The target is a VCBS repeat-containing protein from Sphingomonadales.

Target sequence: MIATMVLALFGQAASAPAQLPHGVLYDYYEAAQMCDGMGALGELTIYPEFAQLVDLNGDGVPDVIVDYAGLSCSGGASLYAAGSSGYPLKIYLGGATELEPAYETAVRGWSLLDTPDGPALELVTAGGSACGTANRSQSCSFQLSWYRNGFMEGPRRAAR

Starting minibinder sequence: VEKEIKEIEEVAKEQGITEEEFEASLEDGLRFFKRQLKKFEKEVEGKSGEEKEKLFEEFLKQQLRIFRQHLKNYKEIKKMAQQ

The two are predicted to dock like this:
Amino acid sequence: MIATMVLALFGQAASAPAQLPHGVLYDYYEAAQMCDGMGALGELTIYPEFAQLVDLNGDGVPDVIVDYAGLSCSGGASLYAAGSSGYPLKIYLGGATELEPAYETAVRGWSLLDTPDGPALELVTAGGSACGTANRSQSCSFQLSWYRNGFMEGPRRAAR
Amino acid sequence: VEKEIKEIEEVAKEQGITEEEFEASLEDGLRFFKRQLKKFEKEVEGKSGEEKEKLFEEFLKQQLRIFRQHLKNYKEIKKMAQQ
Repeated sequence: MIATMVLALFGQAASAPAQLPHGVLYDYYEAAQMCDGMGALGELTIYPEFAQLVDLNGDGVPDVIVDYAGLSCSGGASLYAAGSSGYPLKIYLGGATELEPAYETAVRGWSLLDTPDGPALELVTAGGSACGTANRSQSCSFQLSWYRNGFMEGPRRAAR
Repeated sequence: VEKEIKEIEEVAKEQGITEEEFEASLEDGLRFFKRQLKKFEKEVEGKSGEEKEKLFEEFLKQQLRIFRQHLKNYKEIKKMAQQ
């Protein structure tokens, strides 16, 4: 069966239905590979929060927000964490075939905002001089929105 | 390798994966595999033929285990694509 299906795939040239960006699938596969490195305890669970679809650039095609906090490996509770910075967050434009995300950072939290100019994100990141907090434990926050050819970060401020 | 292939077949049955769903999953898995194979070839450059063969077998087993994990999580991945 598997060998037959491999051969059949090479014979297919039809356009597929709308799919997740290639980078999202690679993020999942890389995470699975990392979890497999935990040996017999390496069972990966994916939660709905891992990938969320929103049209962030206004082109009518949903973009994908990838949050590594939505992944869990049974062999390592914090395997995907970026230390005290939280978890990787990546944004892929809908339909993208390149592997690099359009935006990538580490966040302690995030939320969607409805703005007059369309959806945007509020990002919460590690604290420090970037937003005038005394130490890393008091987080920064800022907005992320699409402008012309890319995502733009708004001013950072101390998170509430 | 035969063990890993049997495990893939078992998970596909357990998850109720159709032939079409399996084919779509395999396309994604092969794309990932081809990229990992290029990395593997660079990592074993300069090693003996005997060592390359041993490492390649372990590489294949790992890739098959990763594909099994994809199939085990297939319904969640499908939900994400259909949001």

Structures and outcomes here are computed rather than measured, with each effect resting on how a structure prediction model scores the interface.

## Variant 1: Q83T

The binder substitution Q83T scores below the starting design, our first reference (the best design so far). At the binder's C-terminus, Q83 hydrogen-bonds to the backbone of target A51 and L53 and rests against L53. Threonine only grazes target P62 and is probably too short to reach that strand.

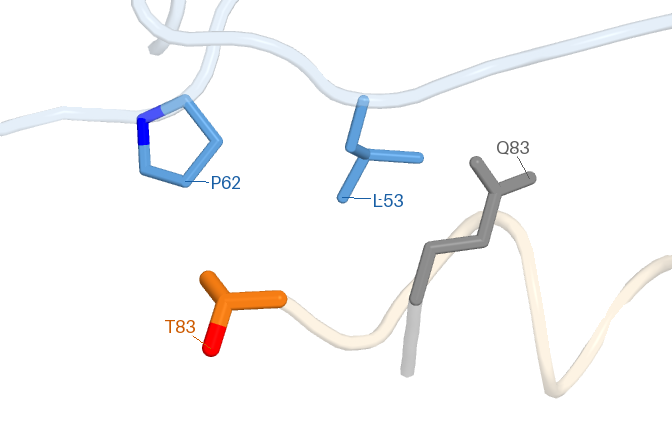
Q83T near target L53 and P62, with the old side chain gray, the new one orange and target residues blue. Throughout, dashed lines are the polar contacts of just the one model drawn; the discussion ignores those that don't recur across predictions.

## Variant 2: E23D and R65K

Together, E23D and R65K are predicted to bind far worse. In the reference, binder E23 in helix 2 touches target M5, and R65 in helix 3 forms a salt bridge with target D36. Both charges are preserved, yet the model cannot place the variant reliably. Either shortened side chain could be responsible.

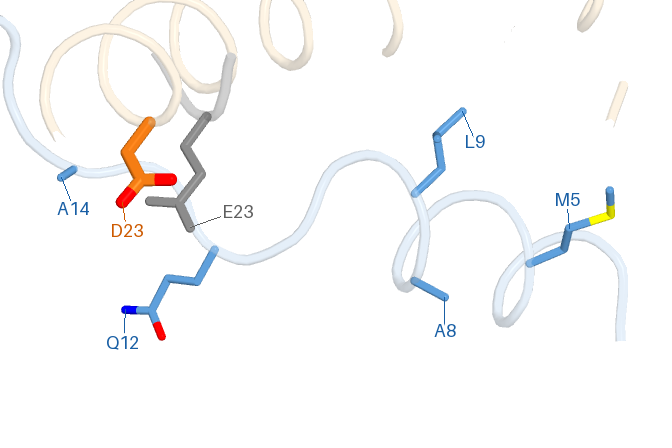
E23D with target M5, A8, L9 and Q12.

## Variant 3: I66V

I66V is predicted to strengthen binding and becomes the reference. Like isoleucine, valine at this helix 3 position sits against target Y29, A32 and Q33. Nearby, binder Q62 gains packing with target Q33, and binder R65 with target D36. The smaller side chain may let the helices settle closer.

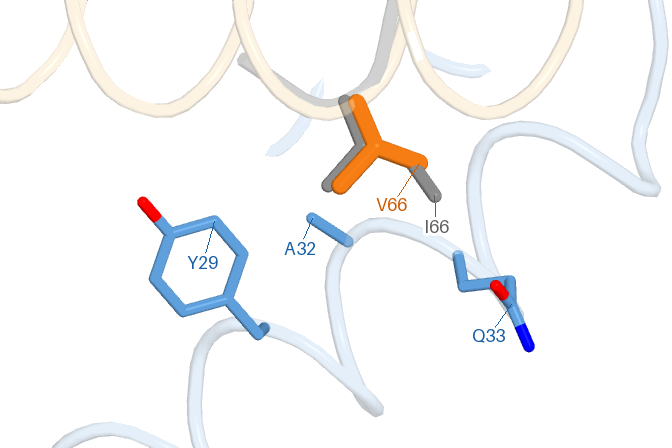
I66V with target Y29, A32 and Q33.

## Variant 4: L55E and N73Q

The pair L55E and N73Q scores above the reference, and both are carried forward. Position 55, in helix 3, has no lasting target contact with either residue. Binder Q73 keeps asparagine's contacts with target I46 and the L44 backbone, and adds packing against Y28, perhaps through its extra reach.

Binder Q69 trades hydrogen bonds with target G42 and E43 for one to the L44 backbone, while binder R68 loses its salt bridge to E43. Neither substitution can be credited alone.

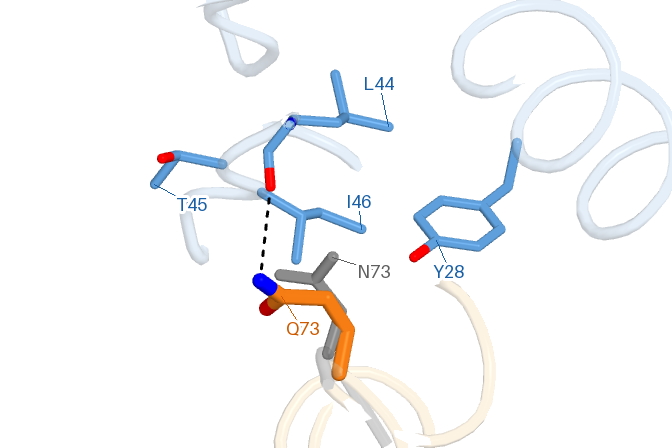
N73Q with target Y28, L44, T45 and I46.

## Variant 5: F32W and Q73L

With F32W and Q73L, the design is much less likely to bind, by the model. In helix 2, tryptophan retains phenylalanine's packing against target Y26, Y29, E30 and Q33 and adds a hydrogen bond to Q33. Leucine also packs, but its side chain cannot hydrogen-bond to the target L44 backbone. The salt bridge from binder K39 to target E30 disappears too. Added bulk, lost polarity or both may be at fault.

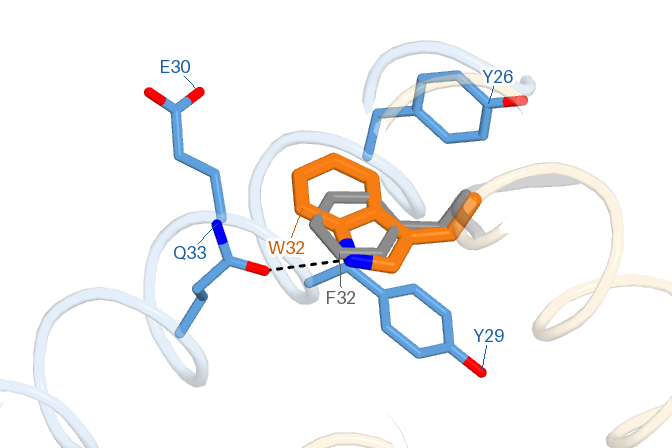
F32W with target Y26, Y29, E30 and Q33.

## Variant 6: R31N

R31N scores about level with the reference and is not kept. Arginine in helix 2 leans on target H22, whereas asparagine finds no steady partner, and binder D28 also leaves target L25. These contacts appear to contribute little.

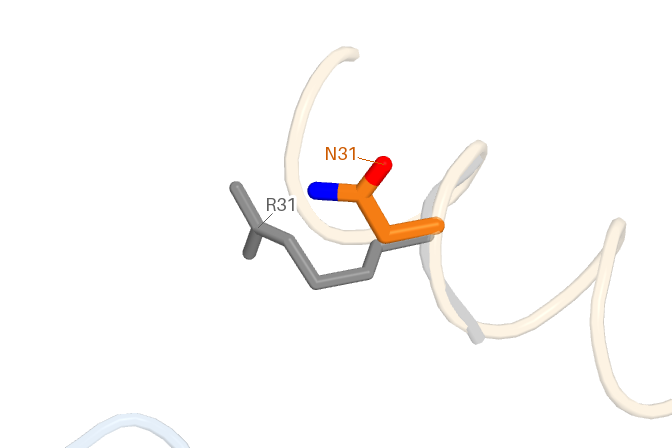
R31N, with no target residue near enough to draw.

## Variant 7: Q83Y

Q83Y is far inferior by the score. Tyrosine still lies against target L53 but loses the hydrogen bonds to the A51 and L53 backbone, and binder M80 leaves target P48. Both a smaller and a larger residue have now lost these bonds, suggesting that glutamine's amide suits this strand.

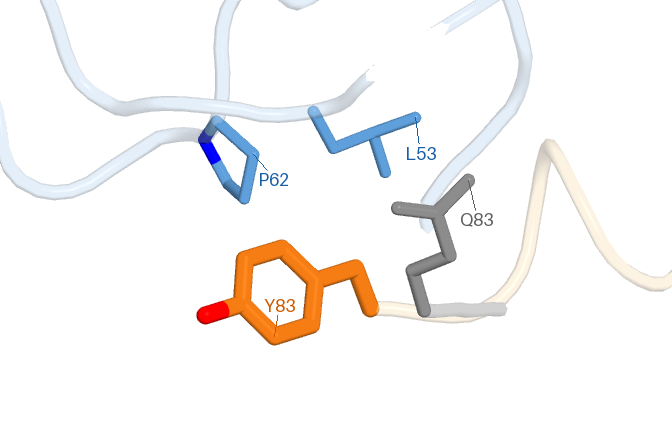
Q83Y beside target L53 and P62.

## Variant 8: R68K and Q73N

Combining R68K with the reversion Q73N is predicted to weaken binding. Neither residue at binder position 68 holds a target contact. Asparagine touches target I46 and hydrogen-bonds to Y28, but lacks glutamine's packing against Y28 and its bond to the L44 backbone. This supports the longer amide at 73, though again without isolating it.

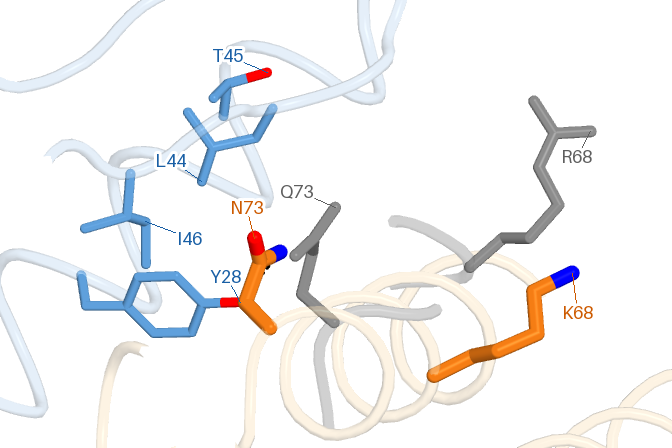
Q73N and R68K with target Y28, L44, T45 and I46.

## Variant 9: V66W

V66W scores far below the reference. Valine fits against target Y29, A32 and Q33, while tryptophan leaves the model without a dependable arrangement of the complex. The order of valine, then isoleucine, then tryptophan suggests there is little room here.

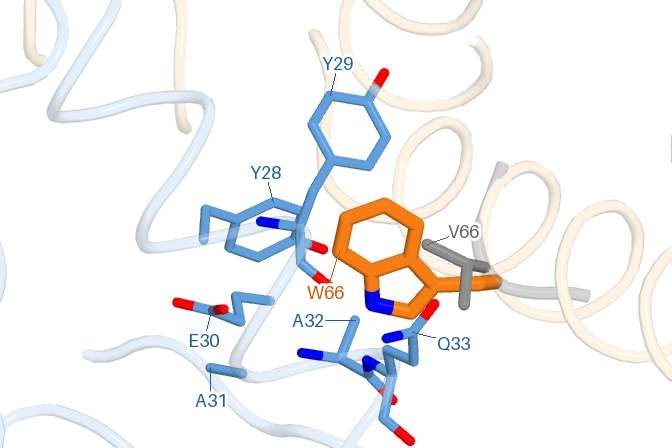
V66W overlaid on the earlier pose, with target residues including Y29, A32 and Q33.

## Variant 10: F32R and K39R

F32R with K39R makes binding much less likely, by the model. In the reference, binder F32 covers part of the target helix and K39 pairs with target E30. The variant has no reliable placement. Exchanging a packed ring for a charge is a plausible cause, but K39R may contribute.

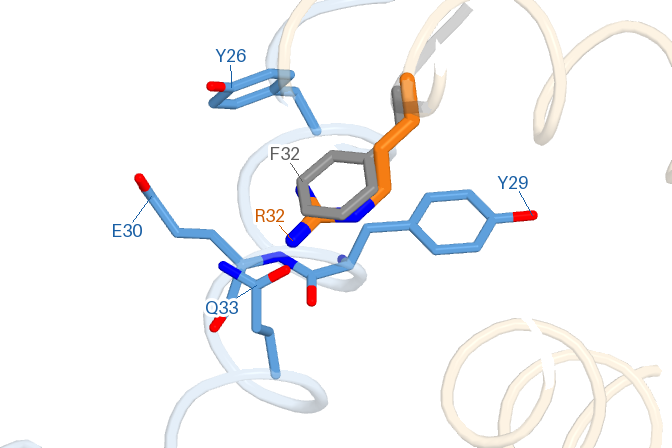
F32R overlaid on the earlier pose, with target Y26, Y29, E30 and Q33.

## Variant 11: R65E

R65E is predicted to weaken binding sharply. Arginine both packs against target D36 and forms a salt bridge with it, but with glutamate the pose becomes uncertain. The reversal would bring two negative charges together, so it probably turns attraction into repulsion.

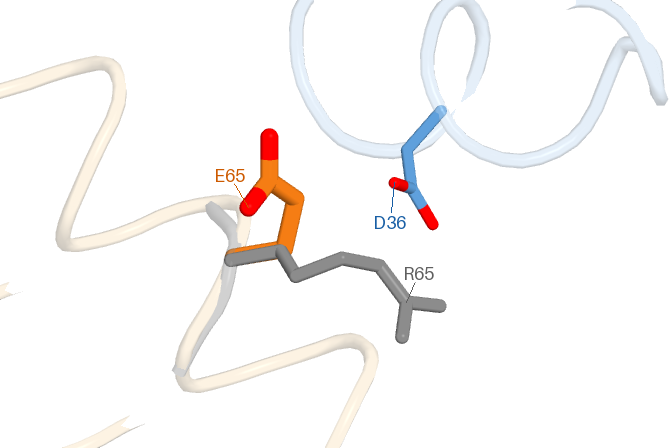
R65E overlaid on the earlier pose, with target D36.

## Variant 12: D28W

By the score, D28W is greatly inferior. Aspartate in helix 2 touches target L25, and tryptophan reaches H22 as well. However, binder R31 loses target H22, binder G29 its backbone hydrogen bond to target Y29, and binder M80 its contact with target P48. The large ring may displace more than it adds.

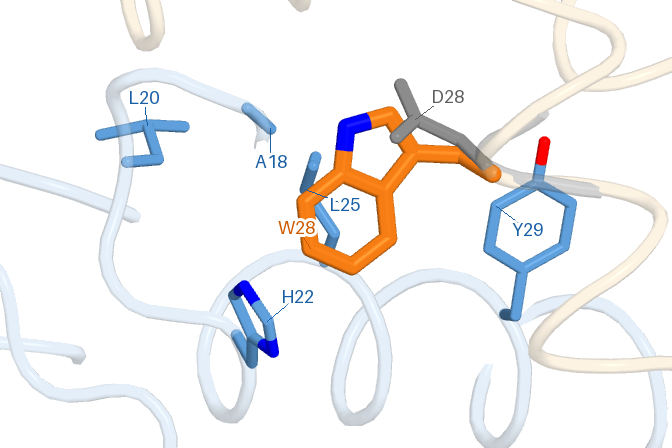
D28W among target L20, H22, L25 and Y29.

## Variant 13: M80Y and Q82D

The variant carrying M80Y and Q82D is predicted to bind much worse. Late in helix 3, methionine nestles among target I46, P48, F50 and A51. Tyrosine keeps F50 and A51 but exchanges the others for L20. The binder shifts, and its Q83 loses the bond to target A51. Position 82 has no steady contact either way. A rigid ring may fit poorly at 80, but Q82D cannot be excluded.

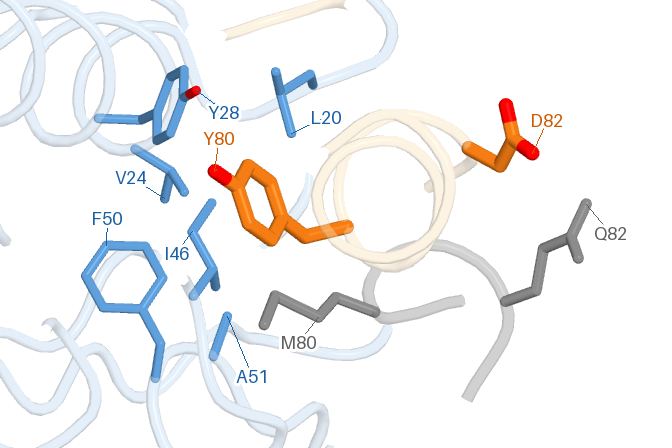
M80Y and Q82D with target L20, I46, F50 and A51.

## Variant 14: Q82I

Q82I alone scores far below the reference. Neither glutamine nor isoleucine holds a target contact, so the contacts do not explain the drop. This is further reason not to blame the previous result on M80Y alone.

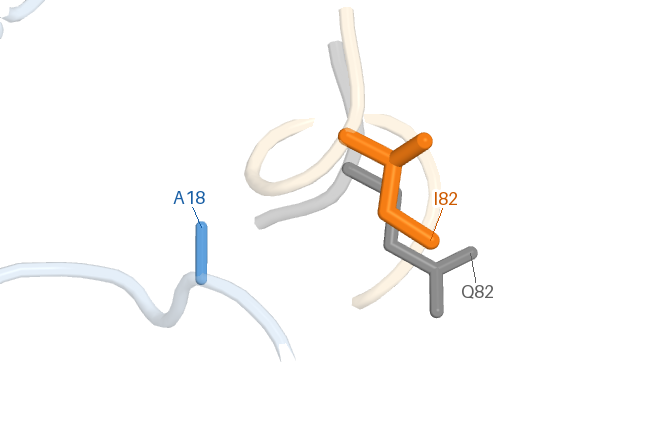
Q82I with target A18.

## Variant 15: F32W and I77Y

F32W and I77Y together are predicted to weaken binding greatly. Tryptophan keeps phenylalanine's packing partners, while binder position 77, in helix 3, moves from target Y28 to L20 and L25. Binder G29, R31 and Q36 lose contacts with the target helix. Both variants containing F32W fare badly, which hints at crowding, but neither tests it alone.

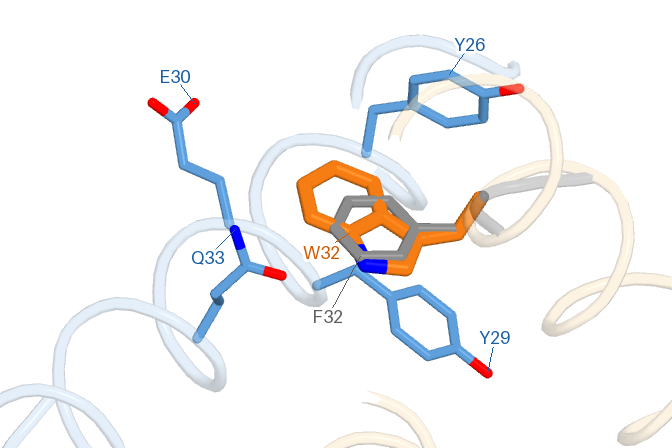
F32W beside target Y26, Y29, E30 and Q33.

## Variant 16: K39E and R65M

The model finds K39E with R65M far less likely to bind. Both of these positions lose their salt bridges: glutamate makes no lasting contact where lysine paired with target E30, and methionine only brushes target D36. Binder Q62 also loses its hydrogen bond to D36. These target acids seem to need positive partners.

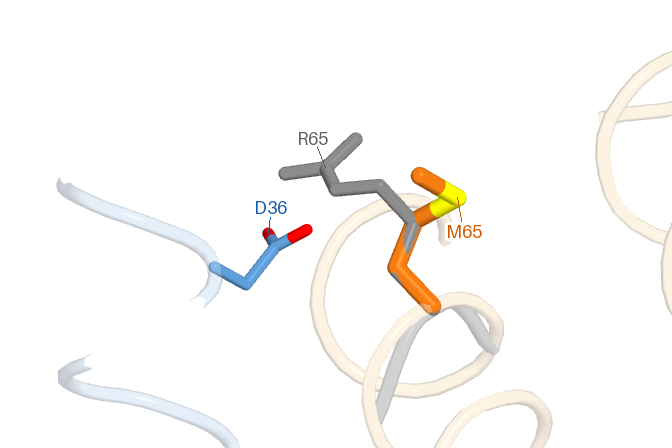
R65M beside target D36.

## Variant 17: S25A

S25A is superior by the score and becomes the reference. In helix 2, serine and alanine alike only skim target Y29. Binder R31 gains a hydrogen bond to target H22, while binder G29 loses one to target Y29. That exchange does not clearly explain the gain, though alanine's greater preference for helices might.

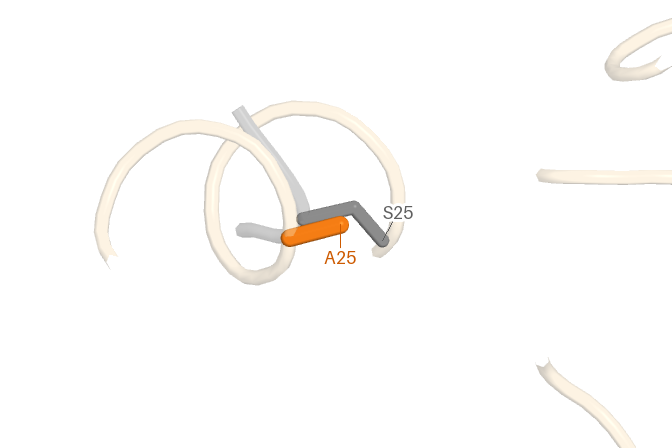
S25A, with no target residue close enough to appear.

## Variant 18: R35I

R35I leaves predicted binding about the same and is not adopted. Arginine in helix 2 lies against target Y26 and L99, while isoleucine keeps only Y26. Neither the charge nor the L99 contact appears essential.

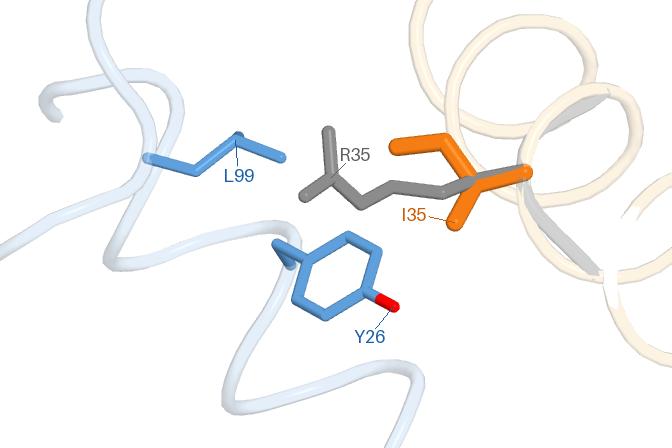
R35I with target Y26 and L99.

## What the target wants

The best design is variant 17, which carries S25A, L55E, I66V and N73Q and is predicted to bind far better than the start.

Final sequence: VEKEIKEIEEVAKEQGITEEEFEAALEDGLRFFKRQLKKFEKEVEGKSGEEKEKEFEEFLKQQLRVFRQHLKQYKEIKKMAQQ

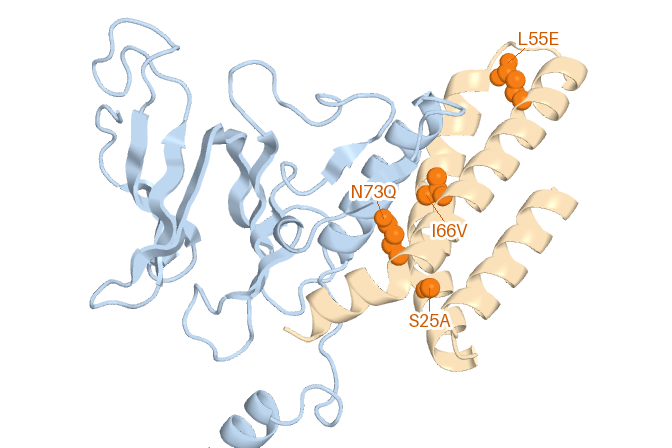
The final complex, with the target pale blue, the binder pale orange and side chains that differ from the start as orange spheres.

Along the target helix from Y26 to Q33, the predictions favor closely fitted nonpolar side chains, with a small valine at binder position 66 and phenylalanine retained at 32. They also favor positive partners for the target's acids: binder R65 opposite D36 and, less certainly, binder K39 opposite E30.

Along the target's strands, they favor glutamines at binder positions 73 and 83 that can hydrogen-bond to the backbone, with the cleaner evidence at 83. Between them, binder I77 and M80 supply hydrophobic packing, though each is changed only in a pair. Alanine is preferred to serine at binder position 25, while 31 tolerates asparagine and 35 isoleucine.

The predictions argue against reversing the charge at 65, giving up the backbone hydrogen bonds, or assuming that a binder residue without contacts, such as Q82, is free to change. They also discourage adding large rings at this interface, since every variant that introduces tryptophan or tyrosine scores far below its reference.